Designing a minibinder against a fruit fly ADF-H domain

The target is an ADF-H domain-containing protein from Drosophilinae, and the sequence used here may cover just one domain of it. Its site consists of a helix with exposed nonpolar side chains and a neighbouring strand, bordered by lysines and arginines.

Target sequence: MSVVSCSPKCFEIYEAIRKSKEYRYIIFRLVSDAVVDVETVGPRDNDYNQFLEDLTRNGPIECRYGVFDLEYTHVCLVTKQEIKREKLVLICWCPNEAKPKGKIQYLSYLRQFMDQLKGVQYYKTVREKLELSRDAIEGFFRGKHPKH

Starting binder, 70 residues: NNAGQGGKPQVPEPLYNRFKEAGRRLLKKEEAGELTPEQKRLQDELINIDMDPQPKKLEETIDAIEKSLQ

Computed backbone of the complex, before any changes:
């Protein structure tokens, strides 16, 4: 049975993002066969491009998990008012050239890991940087909500 | 938990559990130097399948892995 555990720091930083908006993102790494720990914490003023650079810093050969607090503006079609929304998104970076052990481990632990992160609203496994489109993620959220 | 991969259907939990076990068994054989060329090919297929939205392809690959391990 594959059981993944997260260090206490994982939950501390994640909750600081989800509740306190203290940081923008967090990068996680498997530090042993079934243990996830914090690798990098992104300050609140870092953007999505910095998140991608940190997530893929050791790519193309190493996998990572990342959580980003995605802010975007939605324009209500009725009132024409701008509404700011925030969504917690999880990316499993699983590059094509990573070793089989890493890919299998990150993919095998993904659901259990994500279930431990309350409030994640979108996740995706990606193999290439081109799959990491902010516009596609925003489009998912805009299409999911009633237009208001 | 309301999380979803791109809003597409999730791989059913029983199939996901089979993925995890198939992956574990192939890694164990690889570490022992016992992975056959066909099992290596199946391992490569397993880790490169887009689990959403193609659970049928995933299941076919897992079926072949499980048969090869009997």
């Amino acid at each position: 049975m594959s059981v993944v555990s997260c260090s206490p720091k994982c939950f501390e930083i994640y909750e600081a993002i989800r509740k306190s908006k203290e940081y923008r993102y967090i990068i996680f790494r498997l530090v042993s066969d079934a243990v996830v720990d914090v690798e990098t914490v992104g300050p609140r003023d870092n953007d999505y491009n910095q998140f991608l650079e940190d997530l893929t810093r050791n790519g193309p050969i190493e996998c990572r998990y990342g959580v980003f607090d995605l802010e975007y503006t939605h324009v209500c079609l009725v009132t024409k008012q701008e509404i700011k929304r925030e969504k917690l998104v999880l990316i499993c970076w699983c590059p094509n050239e990573a070793k089989p052990k890493g890919k299998i481990q990150y993919l095998s632990y993904l659901r259990q890991f994500m279930d431990q992160l309350k409030g994640v609203q979108y996740y995706k496994t990606v193999r290439e940087k081109l799959e990491l489109s902010r516009d596609a993620i925003e489009g998912f959220f805009r299409g999911k909500h009633p237009k208001h | 938990n309301n999380a979803g991969q791109g809003g597409k259907p999730q791989v059913p939990e029983p199939l996901y559990n089979r993925f995890k076990e198939a992956g574990r068994r192939l890694l164990k054989k690889e570490e022992a130097g016992e992975l056959t060329p066909e099992q290596k090919r199946l391992q490569d297929e397993l880790i490169n399948i887009d689990m959403d939205p193609q659970p049928k392809k995933l299941e076919e690959t897992i079926d072949a892995i499980e048969k090869s391990l009997q």

At the start, the binder's first two helices rest on target P100, I104, L107 and S108. Its N-terminal loop runs past target Y123, and polar contacts reach target R111 and R127. Nothing here is measured in a laboratory: structures and binding effects alike are computed. Each candidate is compared with the parent sequence, meaning the best design so far, and edits always refer to the binder.

1. Problem: Is it correct to say that N2→D + Q5→E + E13→D + I47→K is predicted to outperform the parent sequence? Solution: No; it is predicted to underperform by a wide margin, and has no reliable pose. In the parent, I47 of helix 2 sits against target P100, K103 and I104. A lysine would bring positive charge into this largely nonpolar spot beside another lysine, a plausible cause, although the other edits may contribute.

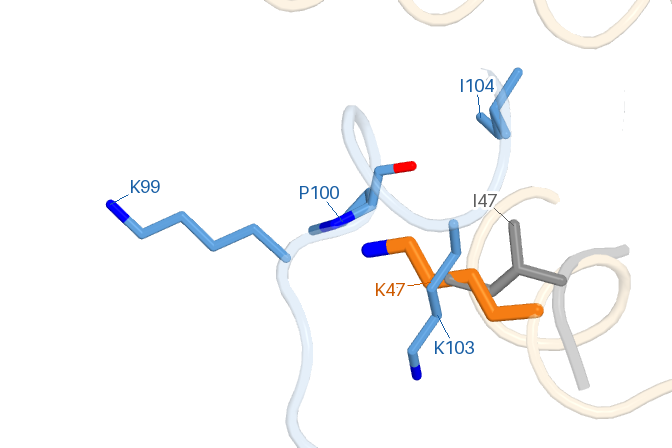
I47→K overlaid on the parent pose near target P100, K103 and I104, with the old side chain gray, the new one orange and target residues blue. In every panel, a dashed line is a polar contact in that particular model; the text counts only contacts that most of the models share.

2. Problem: Does G7→L + K20→Y + G23→N strengthen predicted binding? Solution: No, predicted binding gets much weaker. Loop residue L7 reaches target Q121 to Y123, while on helix 1, Y20 adds target V3 and Y109 and N23 hydrogen-bonds to target S108. However, the binder shifts, and its Y16 loses hydrogen bonds to the backbone of target L107 and R111. The added bulk may displace helix 1.

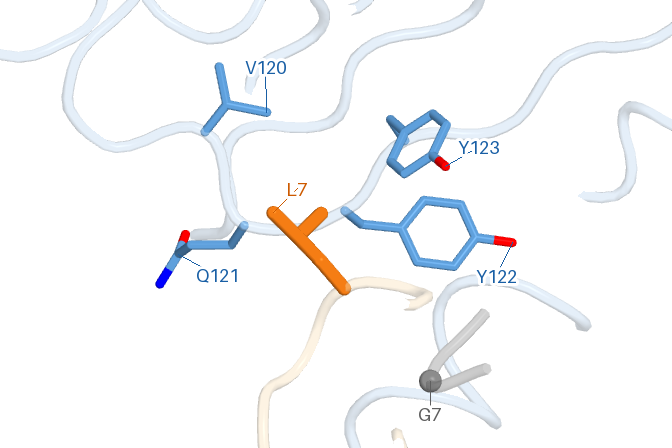
G7→L beside target Q121, Y122 and Y123, with the parent overlaid on the new pose.

3. Problem: Does Y16→M + K20→I + G23→N + L27→S favour or disfavour modelled binding? Solution: It strongly disfavours modelled binding, and no dependable placement emerges. On the parent's helix 1, Y16 hydrogen-bonds to the target backbone and L27 covers target P100, K101 and I104. Methionine lacks the hydroxyl and serine offers little nonpolar surface, so both anchors probably suffer.

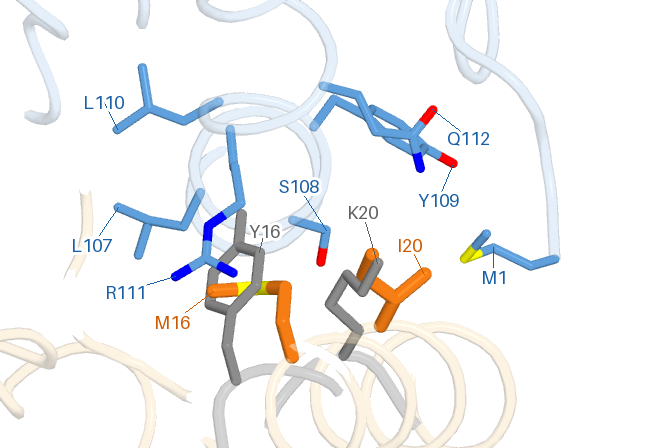
Y16→M and K20→I near target L107, S108 and R111.

4. Problem: How does Q5→K + I49→L + D52→E alter the computed interaction? Solution: The computed interaction is enhanced, and this candidate becomes the parent sequence. On helix 2, D52 only grazes target Y123, whereas E52 hydrogen-bonds to it and forms a salt bridge with target R111. Binder N48 gains a hydrogen bond to target K103, L49 keeps the backbone bond to target R127, and loop positions 4 and 5 release target Y123. Glutamate's longer reach may explain the gain, but that edit is not tested alone.

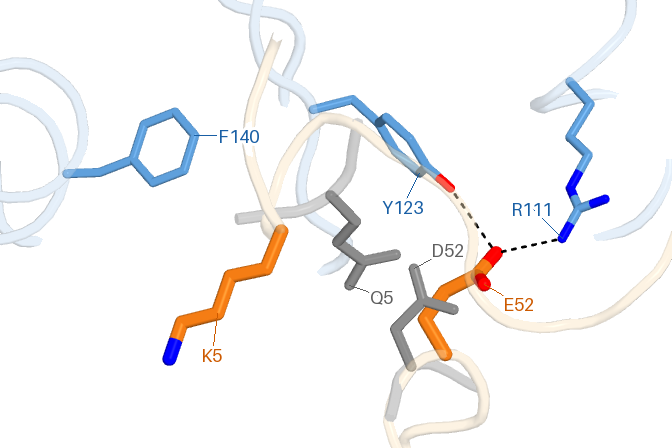
Q5→K and D52→E with target R111, Y123 and F140, the parent overlaid on the new pose.

5. Problem: Should we expect F19→Y + E30→F + E52→I to leave binding intact, or change it? Solution: Expect a large change for the worse, with no trustworthy pose. Isoleucine cannot reproduce binder E52's bonds to target R111 and Y123, and Y19 adds a hydroxyl to a ring that lies on nonpolar target L107. Either could hurt, as could the new ring at position 30, previously at the fringe of the interface.

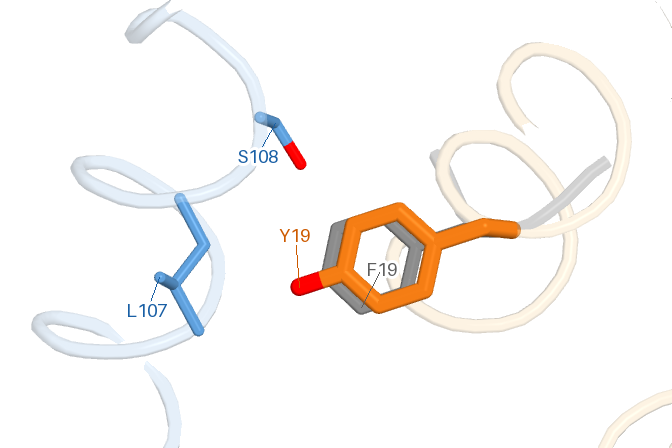
F19→Y overlaid on the parent pose beside target L107 and S108.

6. Problem: Does A3→S + G4→M + G6→F + K20→H leave predicted affinity intact? Solution: No, predicted affinity drops sharply. In place of two loop glycines, M4 settles among target V89, Y122, I137 and F140, and F6 meets target Q121 and Y122. Yet the binder moves, losing N48's hydrogen bonds and E52's salt bridge to target R111. The loop's new grip seems to come at the expense of helix 2.

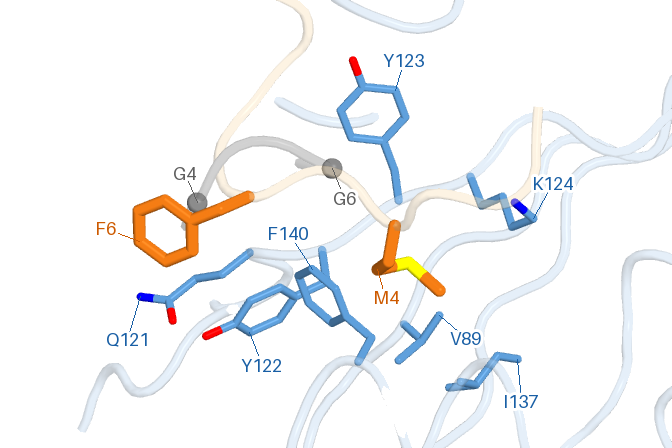
G4→M and G6→F near target V89, Y122 and F140, with the parent overlaid on the new pose.

7. Problem: Is Y16→T + F19→M + L27→Y + I47→W predicted to outperform the parent sequence? Solution: No; it is predicted to fall far short, and cannot be placed with confidence. The original side chains all fit along the target helix between P100 and R111. Shrinking two and enlarging two probably spoils that fit, even though much of the surface stays hydrophobic.

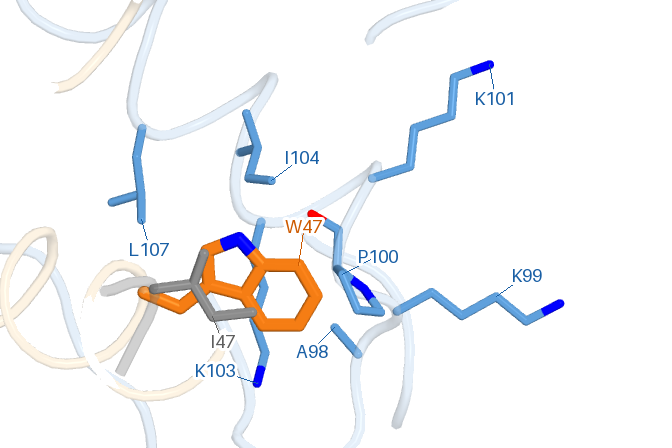
I47→W overlaid on the parent pose near target P100, K103, I104 and L107.

8. Problem: Does K5→S + P9→F + K40→E + Q43→M strengthen modelled binding? Solution: No, modelled binding gets weaker. Loop residue P9 rests on target R111, and F9 extends that contact to target L110, M114 and Y123. On helix 2, M43 adds target I104. Binder E13 and E52, however, both lose their salt bridges to target R111, which may outweigh the extra packing.

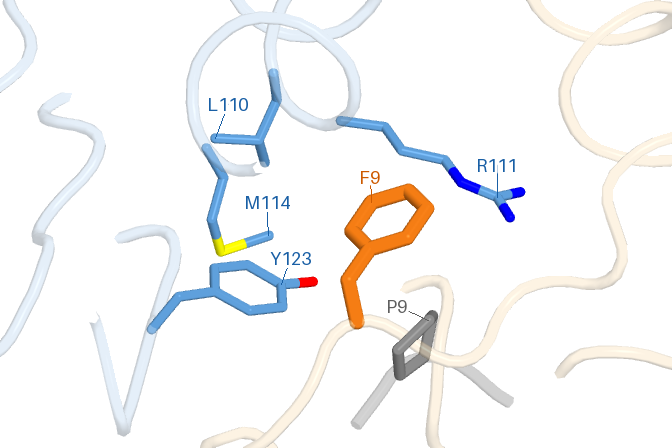
P9→F among target L110, R111, M114 and Y123.

9. Problem: Does G4→H + G6→Y + P9→R + F19→Y favour or disfavour predicted binding? Solution: It heavily disfavours predicted binding. Loop residues H4 and Y6 pair with the backbone of target Y123 and Q121. But R9 gives up proline's contact with target R111, perhaps through charge repulsion, and binder Y16 and N48 lose hydrogen bonds to target L107 and K103, respectively. Again, loop contacts do not appear to repay losses in the helices.

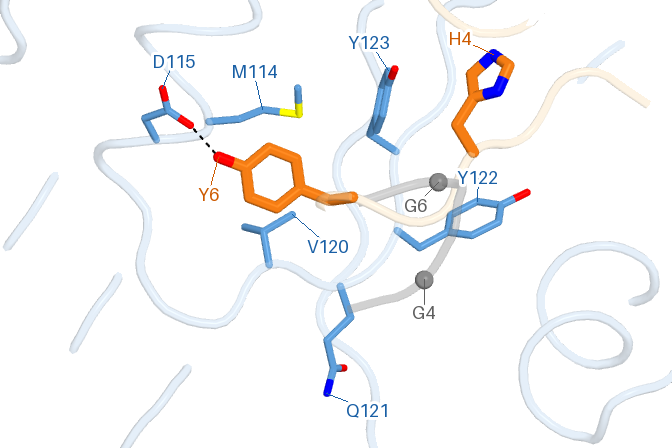
G6→Y and G4→H near target D115, Q121 and Y123, with the parent overlaid on the new pose.

10. Problem: How does A3→M + V11→Q + I47→Y alter the computed interaction? Solution: The computed interaction is greatly diminished, and the pose is uncertain. In the parent, A3 has no lasting contact and V11 binds target R111 through its backbone, which glutamine could also do. Suspicion therefore falls on Y47, which may be too large for the space by target P100 and I104.

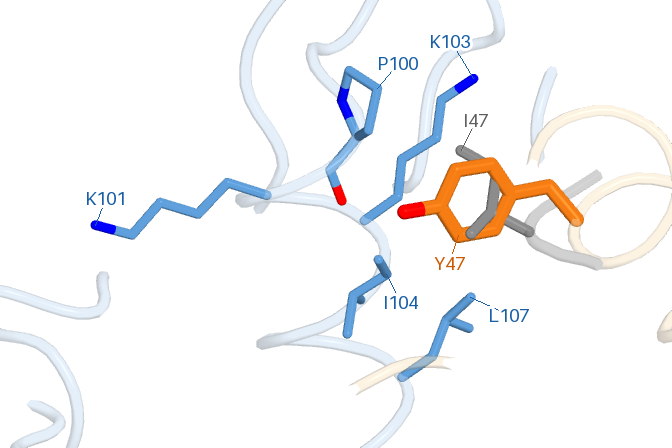
I47→Y overlaid on the parent pose beside target P100, K103 and I104.

11. Problem: Should we expect G7→R + P12→N + D50→M + P53→Q to leave binding intact, or change it? Solution: Expect a change for the better, and these edits join the parent sequence. None of the edited residues does more than brush the target. Instead the pose shifts, and unedited binder M51 nestles against target C94, L107 and T125, while binder I47 and N48 give up backbone bonds to target R127. Removing a nearby charge and proline may let helix 2 settle differently, though no single edit can be credited.

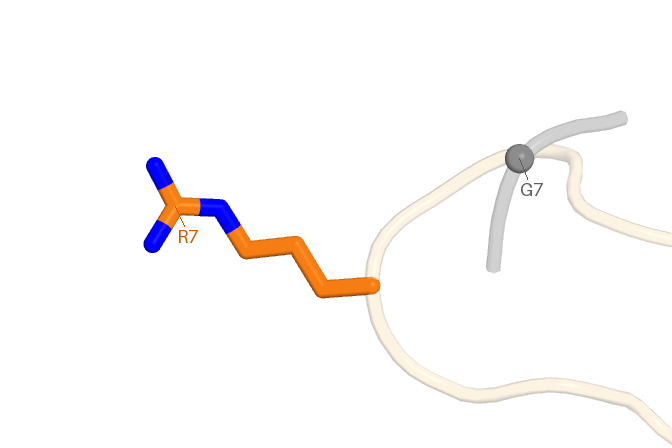
G7→R with the parent overlaid on the new pose, and no target residue near enough to draw.

12. Problem: Does N12→Q + N48→Q + Q53→D leave predicted affinity intact? Solution: Yes, predicted affinity is about the same, so the parent stays. Loop positions 12 and 53 hardly engage the target before or after. Binder Q48 loses asparagine's hydrogen bond to target R127, suggesting that this bond is dispensable.

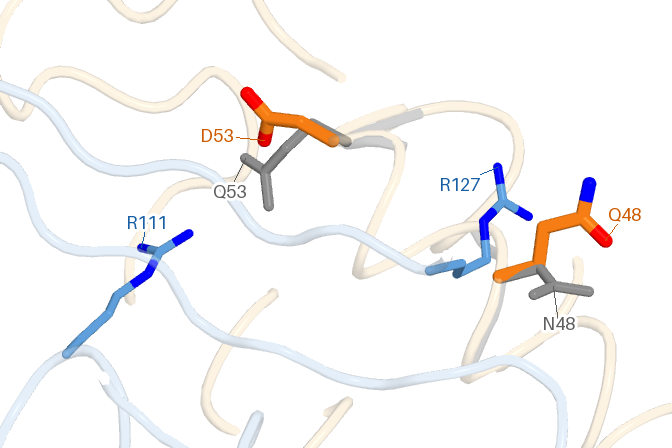
N48→Q and Q53→D with target R111 and R127.

13. Problem: Is K20→H + N48→D + M51→V + Q53→E predicted to outperform the parent sequence? Solution: No; predicted performance is on par, and the parent is kept. The smaller V51 retains target L107, T125 and R127 but misses C94 and V126, and binder E13 loses its salt bridge. Meanwhile D48 pairs with target R127, and H20 and E53 hydrogen-bond to target S108 and Y123, respectively. Gains and losses may cancel.

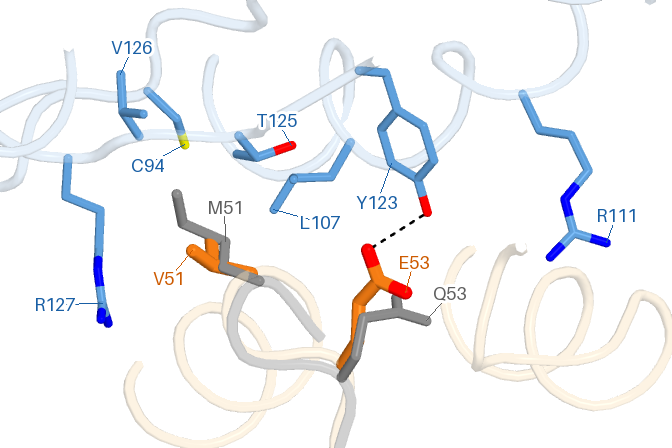
M51→V and Q53→E near target C94, L107, Y123 and T125.

14. Problem: Does P9→F + K40→E + E52→D strengthen modelled binding? Solution: No, modelled binding stays about the same, and the edits are not kept. F9 again spreads over target L110, M114 and Y123 without evident benefit, and E40 makes no lasting contact. Binder E52 now pairs with target R127, and the shorter D52 preserves that salt bridge, so either acid seems to serve in this pose.

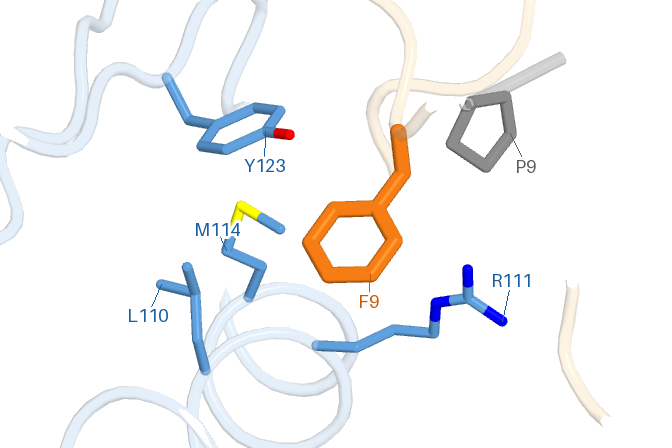
P9→F beside target L110, R111, M114 and Y123.

15. Problem: Does N48→D + M50→D + E52→D favour or disfavour predicted binding? Solution: It strongly disfavours predicted binding. Position 52 switches from target R127 to R111 as the pose moves. Binder P9 and V11 let go of target R111, and Y16 loses its bond to target L107. Since D48 and D52 are tolerated in candidates 13 and 14, the likely cause is D50 or the crowding of acids on helix 2.

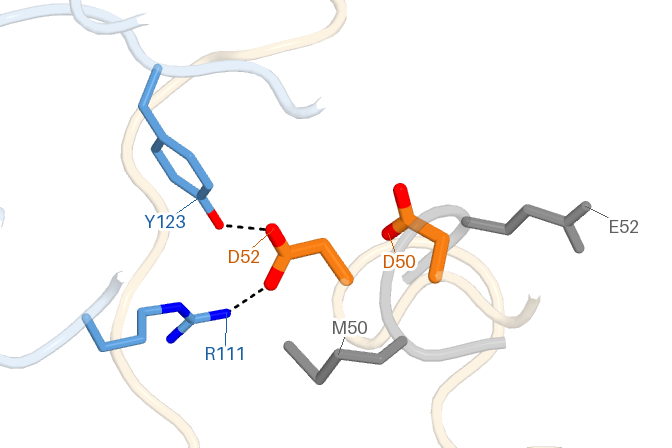
E52→D and M50→D near target R111 and Y123, with the parent overlaid on the new pose.

16. Problem: How does P9→K + K20→V + L27→E + I47→K alter the computed interaction? Solution: The computed interaction is severely diminished, with no convincing pose. In the parent, L27 and I47 both lean on target I104. Charges at these positions would have to shed water against a nonpolar surface, which is probably costly, and K9 may also repel target R111.

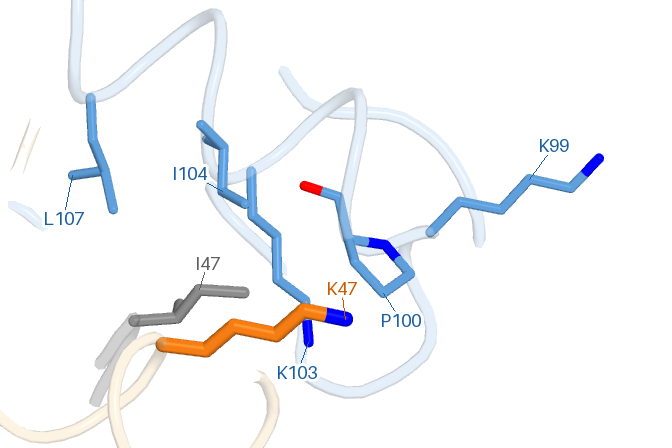
I47→K overlaid on the parent pose near target P100, K103, I104 and L107.

17. Problem: Should we expect E13→W + Y16→R + F19→I + E30→R to leave binding intact, or change it? Solution: Expect it to become far worse. Along helix 1, W13 loses the salt bridge to target R111 and I19 no longer reaches target L107. R16 trades tyrosine's bonds to the target backbone for a salt bridge with target D115. The binder shifts, and that new pairing apparently cannot replace the original fit.

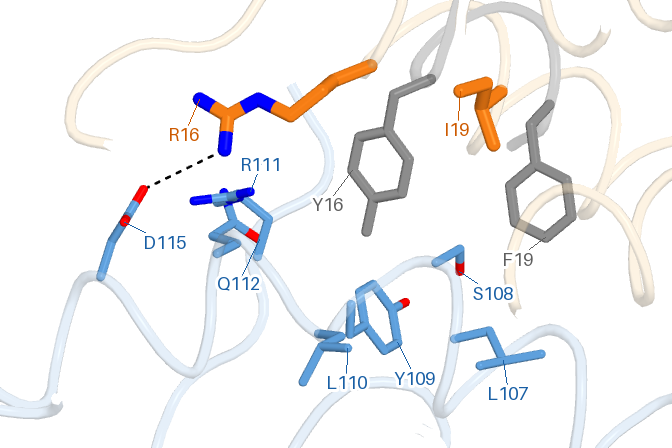
Y16→R and F19→I near target L107, R111 and D115.

The best design is candidate 11, which carries Q5→K + G7→R + P12→N + I49→L + D50→M + D52→E + P53→Q and is predicted to bind far better than the start.

Final sequence: NNAGKGRKPQVNEPLYNRFKEAGRRLLKKEEAGELTPEQKRLQDELINLMMEQQPKKLEETIDAIEKSLQ

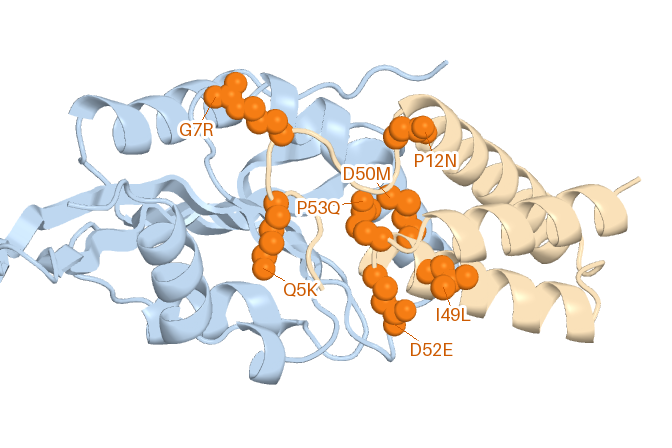
The final complex, with the target pale blue, the binder pale orange and side chains that differ from the start as orange spheres.

The predictions favour a close nonpolar fit along the target helix, although the role of each position is inferred from grouped edits. On binder helix 1, this means tyrosine at 16 to bond to the backbone of target L107 and S108, phenylalanine at 19 against target L107, and leucine at 27 against target I104. On helix 2, it means isoleucine at 47 by target P100 and I104, and a nonpolar residue at 51, where methionine reaches target C94, L107 and T125. At the rim, acids at binder 13 and 52 complement target R111 and R127, and the backbone of binder V11 also holds target R111.

The predictions argue against charges or large rings at binder 27 and 47, replacing Y16 or F19, clustering aspartates at 48, 50 and 52, and adding bulky loop residues whose new contacts come at the cost of those made by the helices.